Interviewer: The target is a TetR/AcrR family transcriptional regulator from Myxococcia.

Its sequence: MPAPGRSHGRSDKRQRIIEAAVEVFAEKGFFGARVSEIAEAAGVADGTIYLYFKSKDDILISVFEEKMTWIVRRLQEILSPIEGAEAKLRRYVVEHLQLVLEQPKLIQVLTVELRQSARFVKQHSPKGFAKYLAVIGHILDEGQRTGVFLTSLDTGLFRRVIFGAIDEISLEWVLGGPPADPHAAAHQVADFILRGLCVRGHPADVPQIDNRET

The starting minibinder: MSDLLRKYLEQLALMVQDEKDDDDDDDDDDDDNYDKMLKLIDKALKKADNGGDPEAILKILQKIADVVDNSGDPDFRFQVYWMLRVLRRLVARA

Folding the sequences together gives this model.
């Protein structure tokens, strides 16, 4: 299998800048990072950055939007073959928290550094955030339609409740490190959330996805 | 002192300095507040570097919160409060 290392012009440079920006923002922080450091890490000239981005804030917001789109696609791909809303929700929790373990620098940028941008703070309902909430919302809607989840729950409210729980855990793991058994912790979080969502007497035969065995 | 605690104290100082430099509508009270915050951040850095009592550092962080409460810029207040939330977690780990 050939290893693609080819540069494809403008699209390739923009992508290299995005990837370099994650590394530099994670290492230096938003306010400490210089555009020249991002350019150096991306292997482009200093002035080349400004062909793609208007400012450091524009770079950070672009990192957010592109990485959120990537996370949403990853989750949609992982969840699509899974039968049942309960199994989808469990898998969603496990996969998000697994991403925190696999890419802590990215998660640090998306949780801590992003809120340092005044331009981002002023946004109401950023596109990438709305797409992420829709992943959770579709699981909740399916569970209500199929009788697995309580229909008394407002799905607009509870997609934010679930996101808030996962985001808080992500922040804690990034800043304080994960617990001794983070996979078990992710399943405990999923168990807690599902007890609150599921109709009483929920069937025990819904498959539990256990990443420890894979 | 944890490397993350020092990093984010320094980031808070850079954020406050950047806001001070960008403030075109200079109210005398706002200038005093930026300078107060910068002094408090420096004090927190020195205590953290000297193995200072975490409770003493938390008291300094609360004083920074009290100063920023007087800011008329709600976006800046949010940014400072967000960073103080991060810093409090890092101090509690120490």
């Amino acid at each position: 299998m050939p290893a693609p290392g080819r540069s494809h012009g403008r699209s390739d440079k923009r992508q290299r800048i995005i990837e370099a920006a994650v590394e530099v923002f994670a290492e230096k922080g938003f306010f400490g990072a210089r555009v020249s450091e991002i350019a150096e890490a991306a292997g482009v000239a200093d002035g080349t950055i400004y062909l793609y981005f208007k400012s450091k804030d524009d770079i950070l917001i672009s990192v957010f939007e592109e990485k959120m789109t990537w996370i949403v696609r990853r989750l949609q791909e992982i969840l699509s073959p899974i039968e049942g809303a309960e199994a989808k929700l469990r898998r969603y929790v496990v996969e998000h928290l697994q991403l925190v373990l696999e890419q802590p620098k990215l998660i640090q940028v998306l949780t801590v550094e992003l809120r340092q941008s005044a331009r981002f703070v002023k946004q109401h309902s950023p596109k990438g955030f709305a797409k992420y909430l829709a992943v959770i919302g579709h699981i909740l809607d399916e569970g209500q339609r199929t009788g697995v989840f309580l229909t008394s729950l407002d799905t607009g409210l509870f997609r934010r409740v679930i996101f808030g729980a996962i985001d808080e855990i992500s922040l804690e793991w990034v800043l304080g490190g994960p617990p001794a058994d983070p996979h078990a912790a992710a399943h405990q979080v999923a168990d807690f959330i599902l007890r609150g969502l599921c109709v009483r007497g929920h069937p025990a035969d819904v498959p539990q996805i256990d990443n420890r065995e894979t | 002192m944890s490397d993350l605690l020092r990093k984010y104290l320094e980031q808070l100082a850079l954020m406050v300095q950047d806001e001070k430099d960008d403030d075109d509508d200079d109210d005398d009270d706002d200038d005093d507040n930026y300078d107060k915050m910068l002094k408090l951040i420096d004090k927190a850095l020195k205590k953290a570097d000297n193995g200072g009592d975490p409770e003493a550092i938390l008291k300094i962080l609360q004083k920074i919160a009290d100063v920023v409460d007087n800011s008329g810029d709600p976006d800046f207040r949010f940014q400072v409060y967000w960073m103080l939330r991060v810093l409090r977690r890092l101090v509690a780990r120490a």

Designer: Every structure and binding outcome here is a computed prediction, with nothing measured.

Interviewer: The first mutant is Y8L, L14Y and D75R. The binder's Y8 hydrogen-bonds to target Q108 and E113 and rests against V112, its L14 touches target F31, and its D75 forms a salt bridge with target K122. Do these substitutions strengthen its hold?

Designer: No, predicted binding gets far weaker, and no reliable bound arrangement emerges. Leucine lacks the tyrosine's hydroxyl, and arginine puts a positive charge near K122. Either could hurt, but their effects can't be separated.

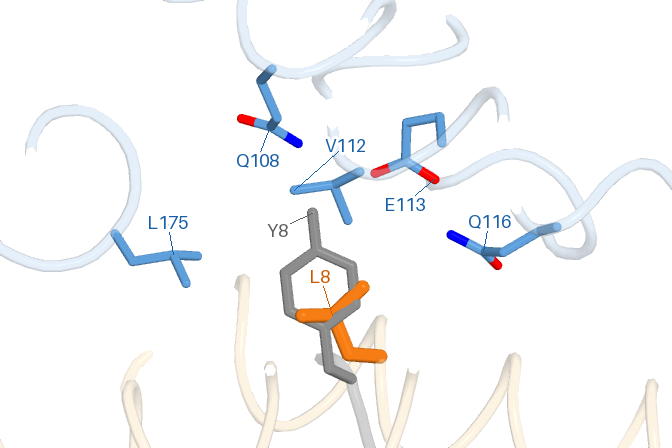
Y8L near target Q108, V112 and E113, with the old side chain gray, the new one orange and target residues blue. These views use one predicted model apiece and draw its polar contacts as dashes; some don't hold up in repeat predictions, and the text doesn't count them.

Interviewer: Y8H comes with V86Y and R93M. In the binder's fourth helix, V86 sits against target V112 and L175, and R93 against target G176. How well does this mutant bind?

Designer: Probably far less well than before, and its placement is too uncertain to read contacts from. Histidine may not reach Y8's partners, and tyrosine may crowd the valine's space.

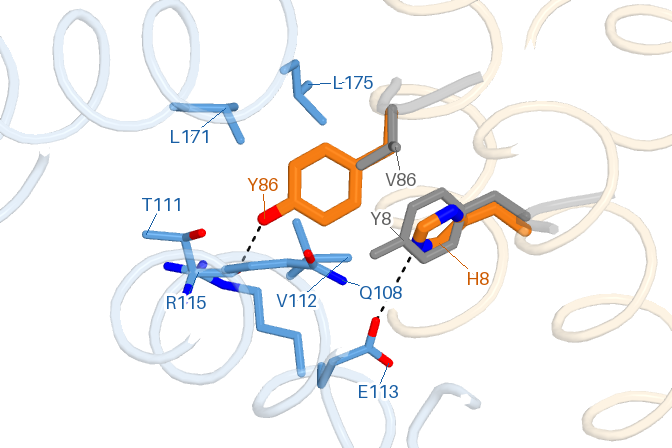
Y8H and V86Y with target Q108, V112, E113 and L175.

Interviewer: Y8F, L14F and M15L all lie in the binder's first helix, where M15, like L14, touches target F31. Does this mutant weaken or strengthen the association?

Designer: It weakens it greatly in the prediction, leaving no trustworthy complex. Phenylalanine keeps Y8's ring but cannot make its hydrogen bonds, so the hydroxyl may matter, though the changes beside F31 could also be responsible.

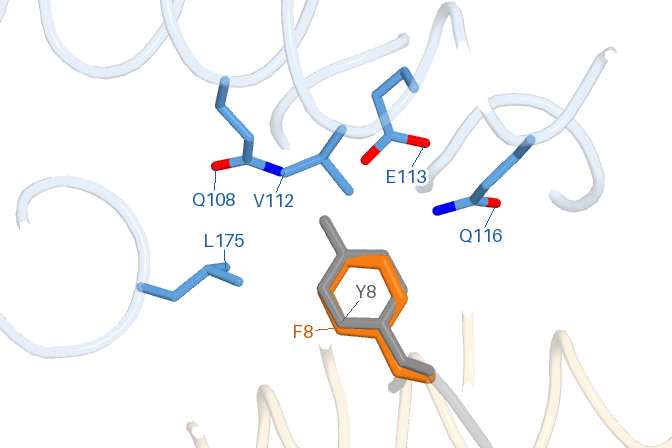
Y8F beside target Q108, V112 and E113.

Interviewer: Now K7M, Q11N and Q79R. Binder K7 pairs with target E113 and bonds to the A26 backbone. Q11 hydrogen-bonds to the target backbone at K28 and F31, and Q79 does so at Q116. What is the consequence for binding?

Designer: Predicted binding becomes far stronger, and this mutant becomes the baseline. M7 lies against target K28 and G29, and R79 against target Q116 and A118. N11 hydrogen-bonds to the target backbone at K28, F30, F31 and G32. The shorter amide seems to fit this turn more closely, although all three substitutions share the credit.

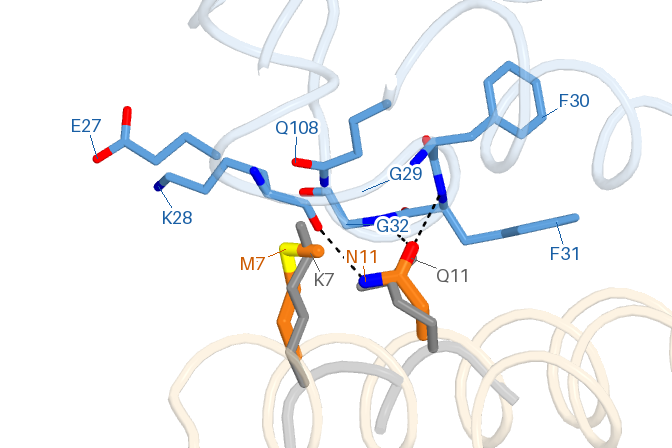
Q11N and K7M along target K28, G29, F30, F31 and G32.

Interviewer: Take D75F, W82H and R89I. D75 pairs with target K122. W82 bonds to the target's V112 backbone and touches V112, R115 and L171, while R89 forms salt bridges with target E168 and E172. Is this better, worse or the same as the baseline?

Designer: About the same, by prediction, so it isn't kept. F75 touches target V121 and K122, H82 bonds to the target's T111 backbone, and I89 rests on target L171 and L175. New packing may offset the lost salt bridges.

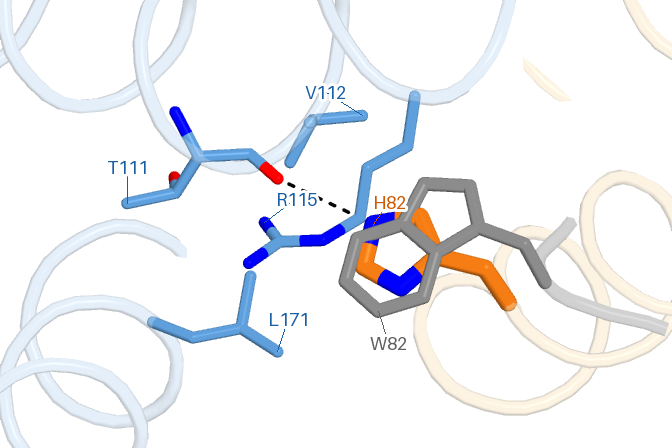
W82H among target T111, V112, R115 and L171.

Interviewer: In the baseline, M15 touches target F31 and Q116, V86 touches target V112 and L175, and R93 bonds to target E172 and the G176 backbone. Do M15W, V86H and R93T tighten the hold?

Designer: No, modelled binding is much weaker, with no dependable docking position. Histidine may be too large and polar for the valine's hydrophobic patch, and tryptophan too bulky beside F31.

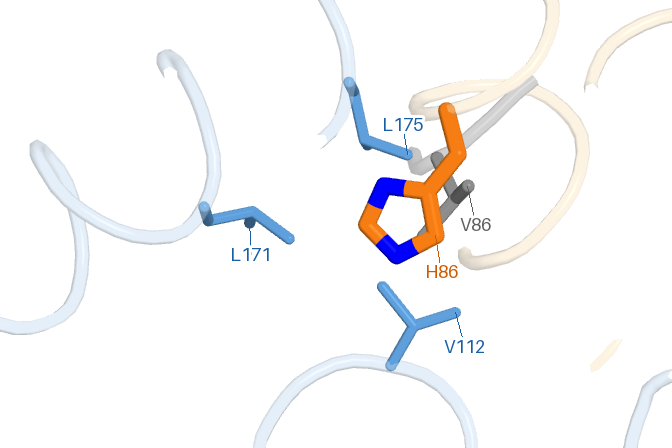
V86H near target V112, L171 and L175.

Interviewer: Binder R89 and R93 both pair with target glutamates, and L90 leans on target L175. After R89W, L90V and R93Q, how well does it bind?

Designer: Probably about as well as before, and the baseline stays. W89 meets target L175, V90 only grazes it, and Q93 sits against target G176. Those arginine salt bridges appear dispensable, at least in this combination.

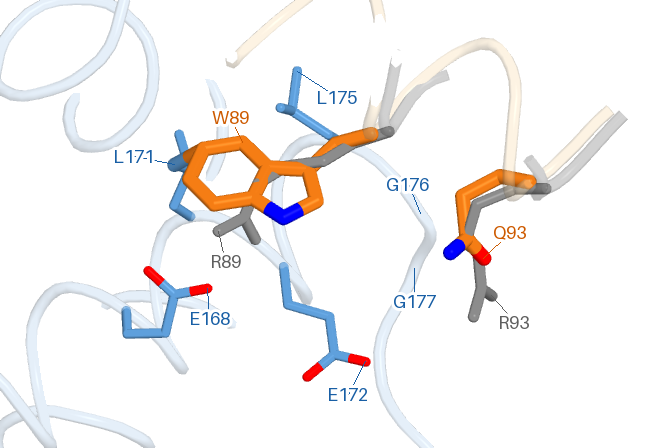
R89W and R93Q with target E168, E172, L175 and G176.

Interviewer: L14F, D75H and R79F replace residues touching target F31, K122, and Q116 with A118, respectively. Is the association weakened or strengthened?

Designer: Greatly weakened, the prediction says. Yet F14 touches target F31 and G32, H75 still touches K122, and F79 lies along Q116, S117 and A118. The K122 salt bridge is gone, but the D75F mutant tolerates that loss, so the contacts don't explain the drop.

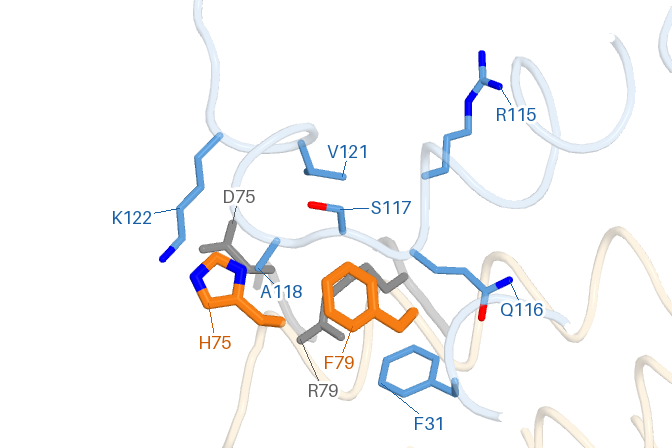
R79F and D75H near target Q116, S117, A118 and K122.

Interviewer: What do L14A, D75E and V86P do to binding? They alter the contacts with target F31, K122, and the V112 and L175 patch.

Designer: It is predicted to become far weaker. A14 still touches F31, E75 meets target V121 and K122 without a salt bridge, and P86 hardly reaches its patch. Binder N11 also loses its bonds to the target's F30 and F31 backbone. Proline lacks the backbone hydrogen that helices use, so it may distort the fourth helix.

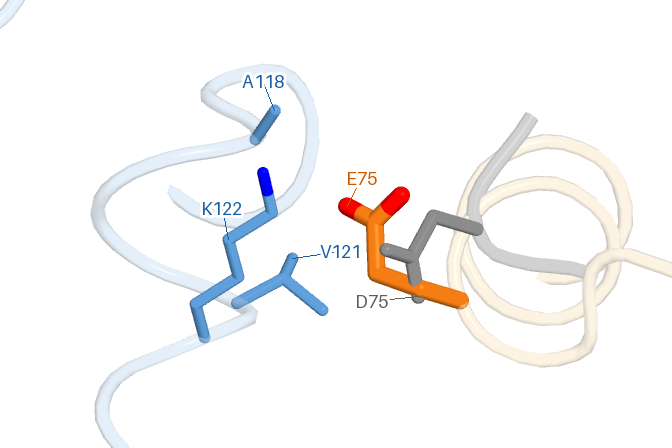
D75E with target A118, V121 and K122.

Interviewer: Consider N11I, L14G and R85M. N11 bonds to the target backbone around F31, L14 touches that residue, and R85 pairs with target E168. Better, worse or the same?

Designer: Far worse in the prediction, without a credible bound structure. Isoleucine's side chain cannot hydrogen-bond, glycine tends to destabilize helices, and methionine has no charge for E168. Each could contribute.

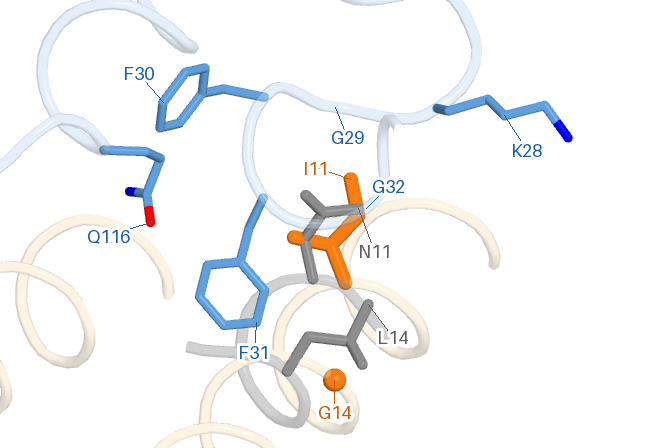
N11I and L14G beside target K28, G29, F30, F31 and G32.

Interviewer: N11H, R79A and R85N change the same backbone bonds and salt bridge, plus the contact with target Q116 and A118. Do they strengthen binding?

Designer: No, it is expected to be much weaker, and the new contacts can't be established. Histidine can hydrogen-bond, but its ring may not reproduce asparagine's geometry. Shortening both arginines could also be costly.

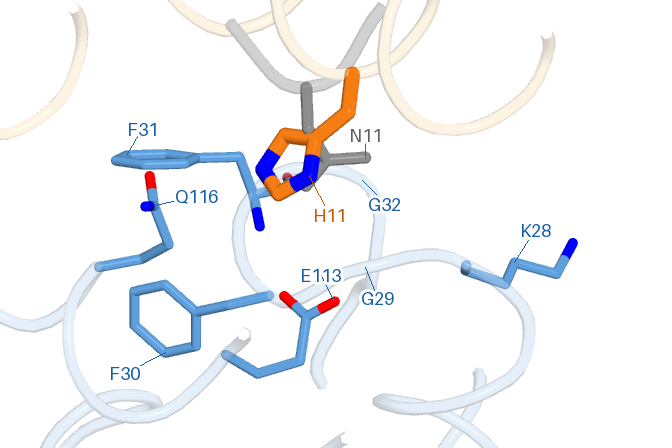
N11H with target K28, G29, F30, F31 and G32.

Interviewer: Binder F78 touches target V121, near D75 on target K122 and R79 on target Q116 and A118. How does the binder fare after D75E, F78Y and R79E?

Designer: Its predicted binding is about as before, so the baseline stands. E75 keeps the salt bridge, Y78 bonds to the target's R115 backbone, and E79's own backbone bonds to Q116. These additions may balance N11 losing its bonds to target F30 and F31. The V86P mutant loses those too, so that loss alone probably doesn't explain its decline.

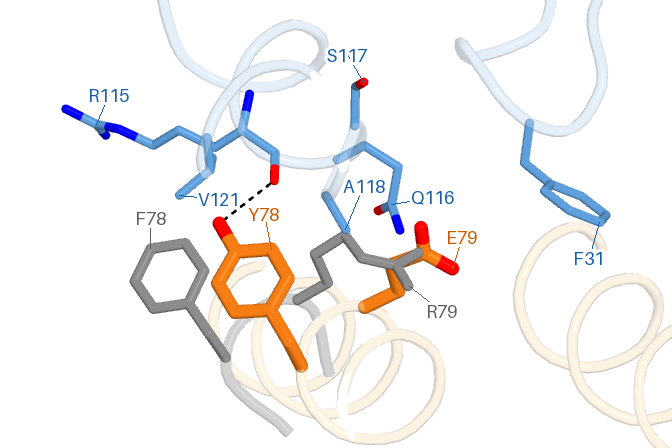
R79E and F78Y near target R115, Q116, A118 and V121.

Interviewer: Y8F, R79F and R93E affect the contacts with target Q108 and E113, Q116 and A118, and E172 and G176. Do they weaken or strengthen the association?

Designer: They sharply weaken the modelled association, and the binder's position is unresolved. E93 could repel E172. Both Y8F and R79F also appear in other much weaker mutants, which casts suspicion on each without isolating either.

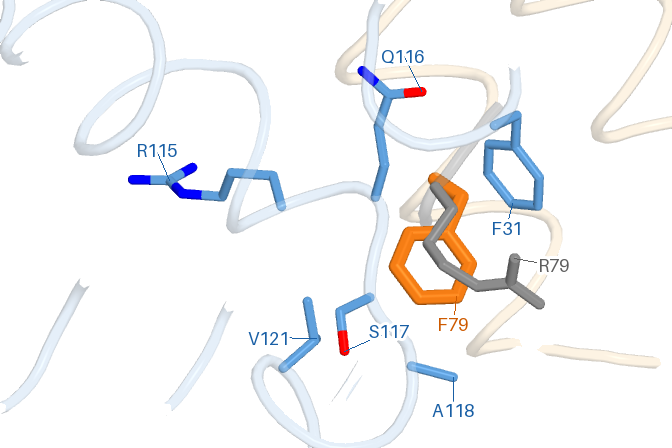
R79F beside target Q116, S117 and A118.

Interviewer: M7 lies on target K28 and G29, M15 on target F31 and Q116, and W82 among target V112, R115 and L171. What follows from M7A, M15E and W82M?

Designer: Computed binding becomes far weaker, with no convincing complex. Alanine has little reach, glutamate puts a charge beside F31's ring, and methionine cannot donate tryptophan's hydrogen bond. Both binding helices plausibly lose grip at once.

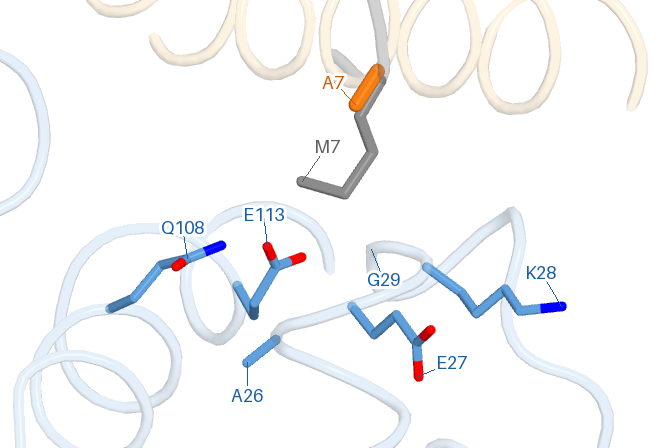
M7A, laid onto the earlier design's pose, near target K28 and G29.

Interviewer: Then L4Y, M7D and N11Q. Binder L4 touches target L175, while M7 and N11 meet the target's turn around G29. How does this compare with the baseline?

Designer: It is predicted to be far worse, and its contacts are uncertain. Q11 restores the longer amide of the starting design, which does dock, so that is probably only part of the story. Aspartate may be repelled by target E113, and tyrosine may fit poorly at position 4.

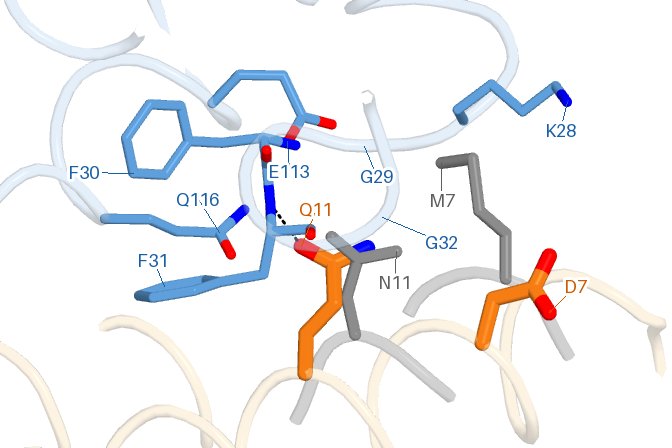
N11Q and M7D with target K28, G29, F31 and E113.

Interviewer: And L4K, R85K and R89I? L4 touches target L175, R85 pairs with target E168, and R89 pairs with E168 and E172 while touching L171 and L175. Do they strengthen the hold?

Designer: Yes, predicted binding is stronger, making this the baseline. K4 hydrogen-bonds to the target's V174 backbone. K85 keeps the E168 salt bridge and adds contact with L171, and I89 covers L171, E172 and L175. This stretch may suit nonpolar packing with a charge beside it. R89I also appears in a mutant with no net gain, so it can't take the credit alone.

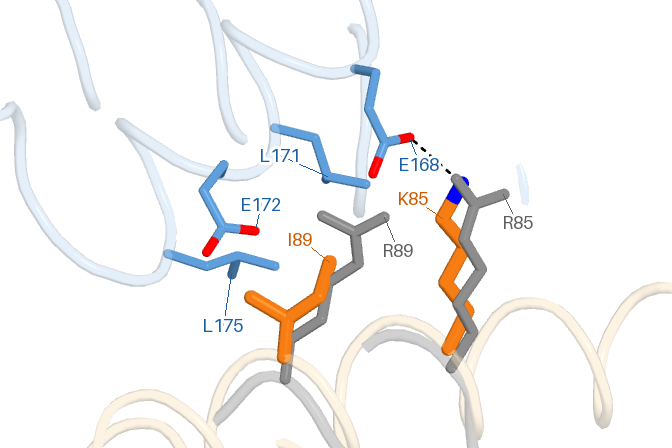
R89I and R85K against target E168, L171, E172 and L175.

Interviewer: Which design is best overall?

Designer: That one, carrying L4K, M7 from K7M, N11 from Q11N, Q79R, R85K and R89I. It is predicted to bind far better than the start, with a confidently modelled interface.

Its sequence: MSDKLRMYLENLALMVQDEKDDDDDDDDDDDDNYDKMLKLIDKALKKADNGGDPEAILKILQKIADVVDNSGDPDFRFRVYWMLKVLRILVARA

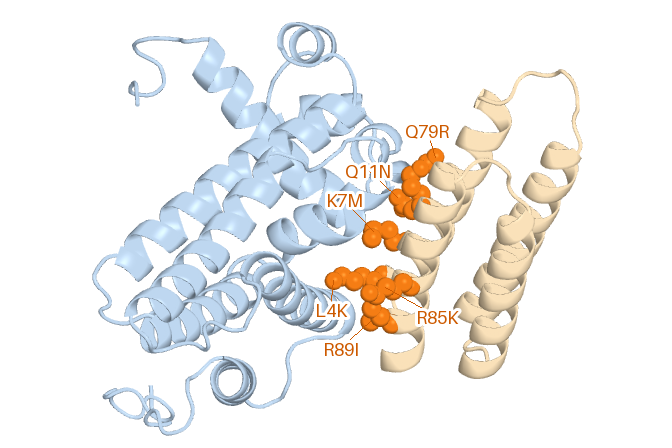
The final complex, with the target pale blue, the binder pale orange and side chains that differ from the start as orange spheres.

Interviewer: So what does this target want from a binder?

Designer: Since the substitutions come in groups, preferences at single positions are inferences. On the binder's first helix, the predictions favor a short amide, N11, bonding to the target backbone between K28 and G32, with M7 packed alongside. They favor Y8, whose hydroxyl serves target Q108 and E113, and hydrophobic L14 and M15 against target F31. K4 adds a bond to the target's V174 backbone.

On the fourth helix, they favor W82 and compact V86 on the patch of target V112, L171 and L175, with nonpolar I89 nearby and a positive residue at 85 for target E168. F78 and R79 cover the target around A118 and V121. Salt bridges from binder positions 75, 89 and 93 seem optional.

The combinations to avoid are those that replace Y8 or N11, disturb L14 or M15, or put a bulky ring or proline at 86. Every such mutant here is predicted to bind far more weakly.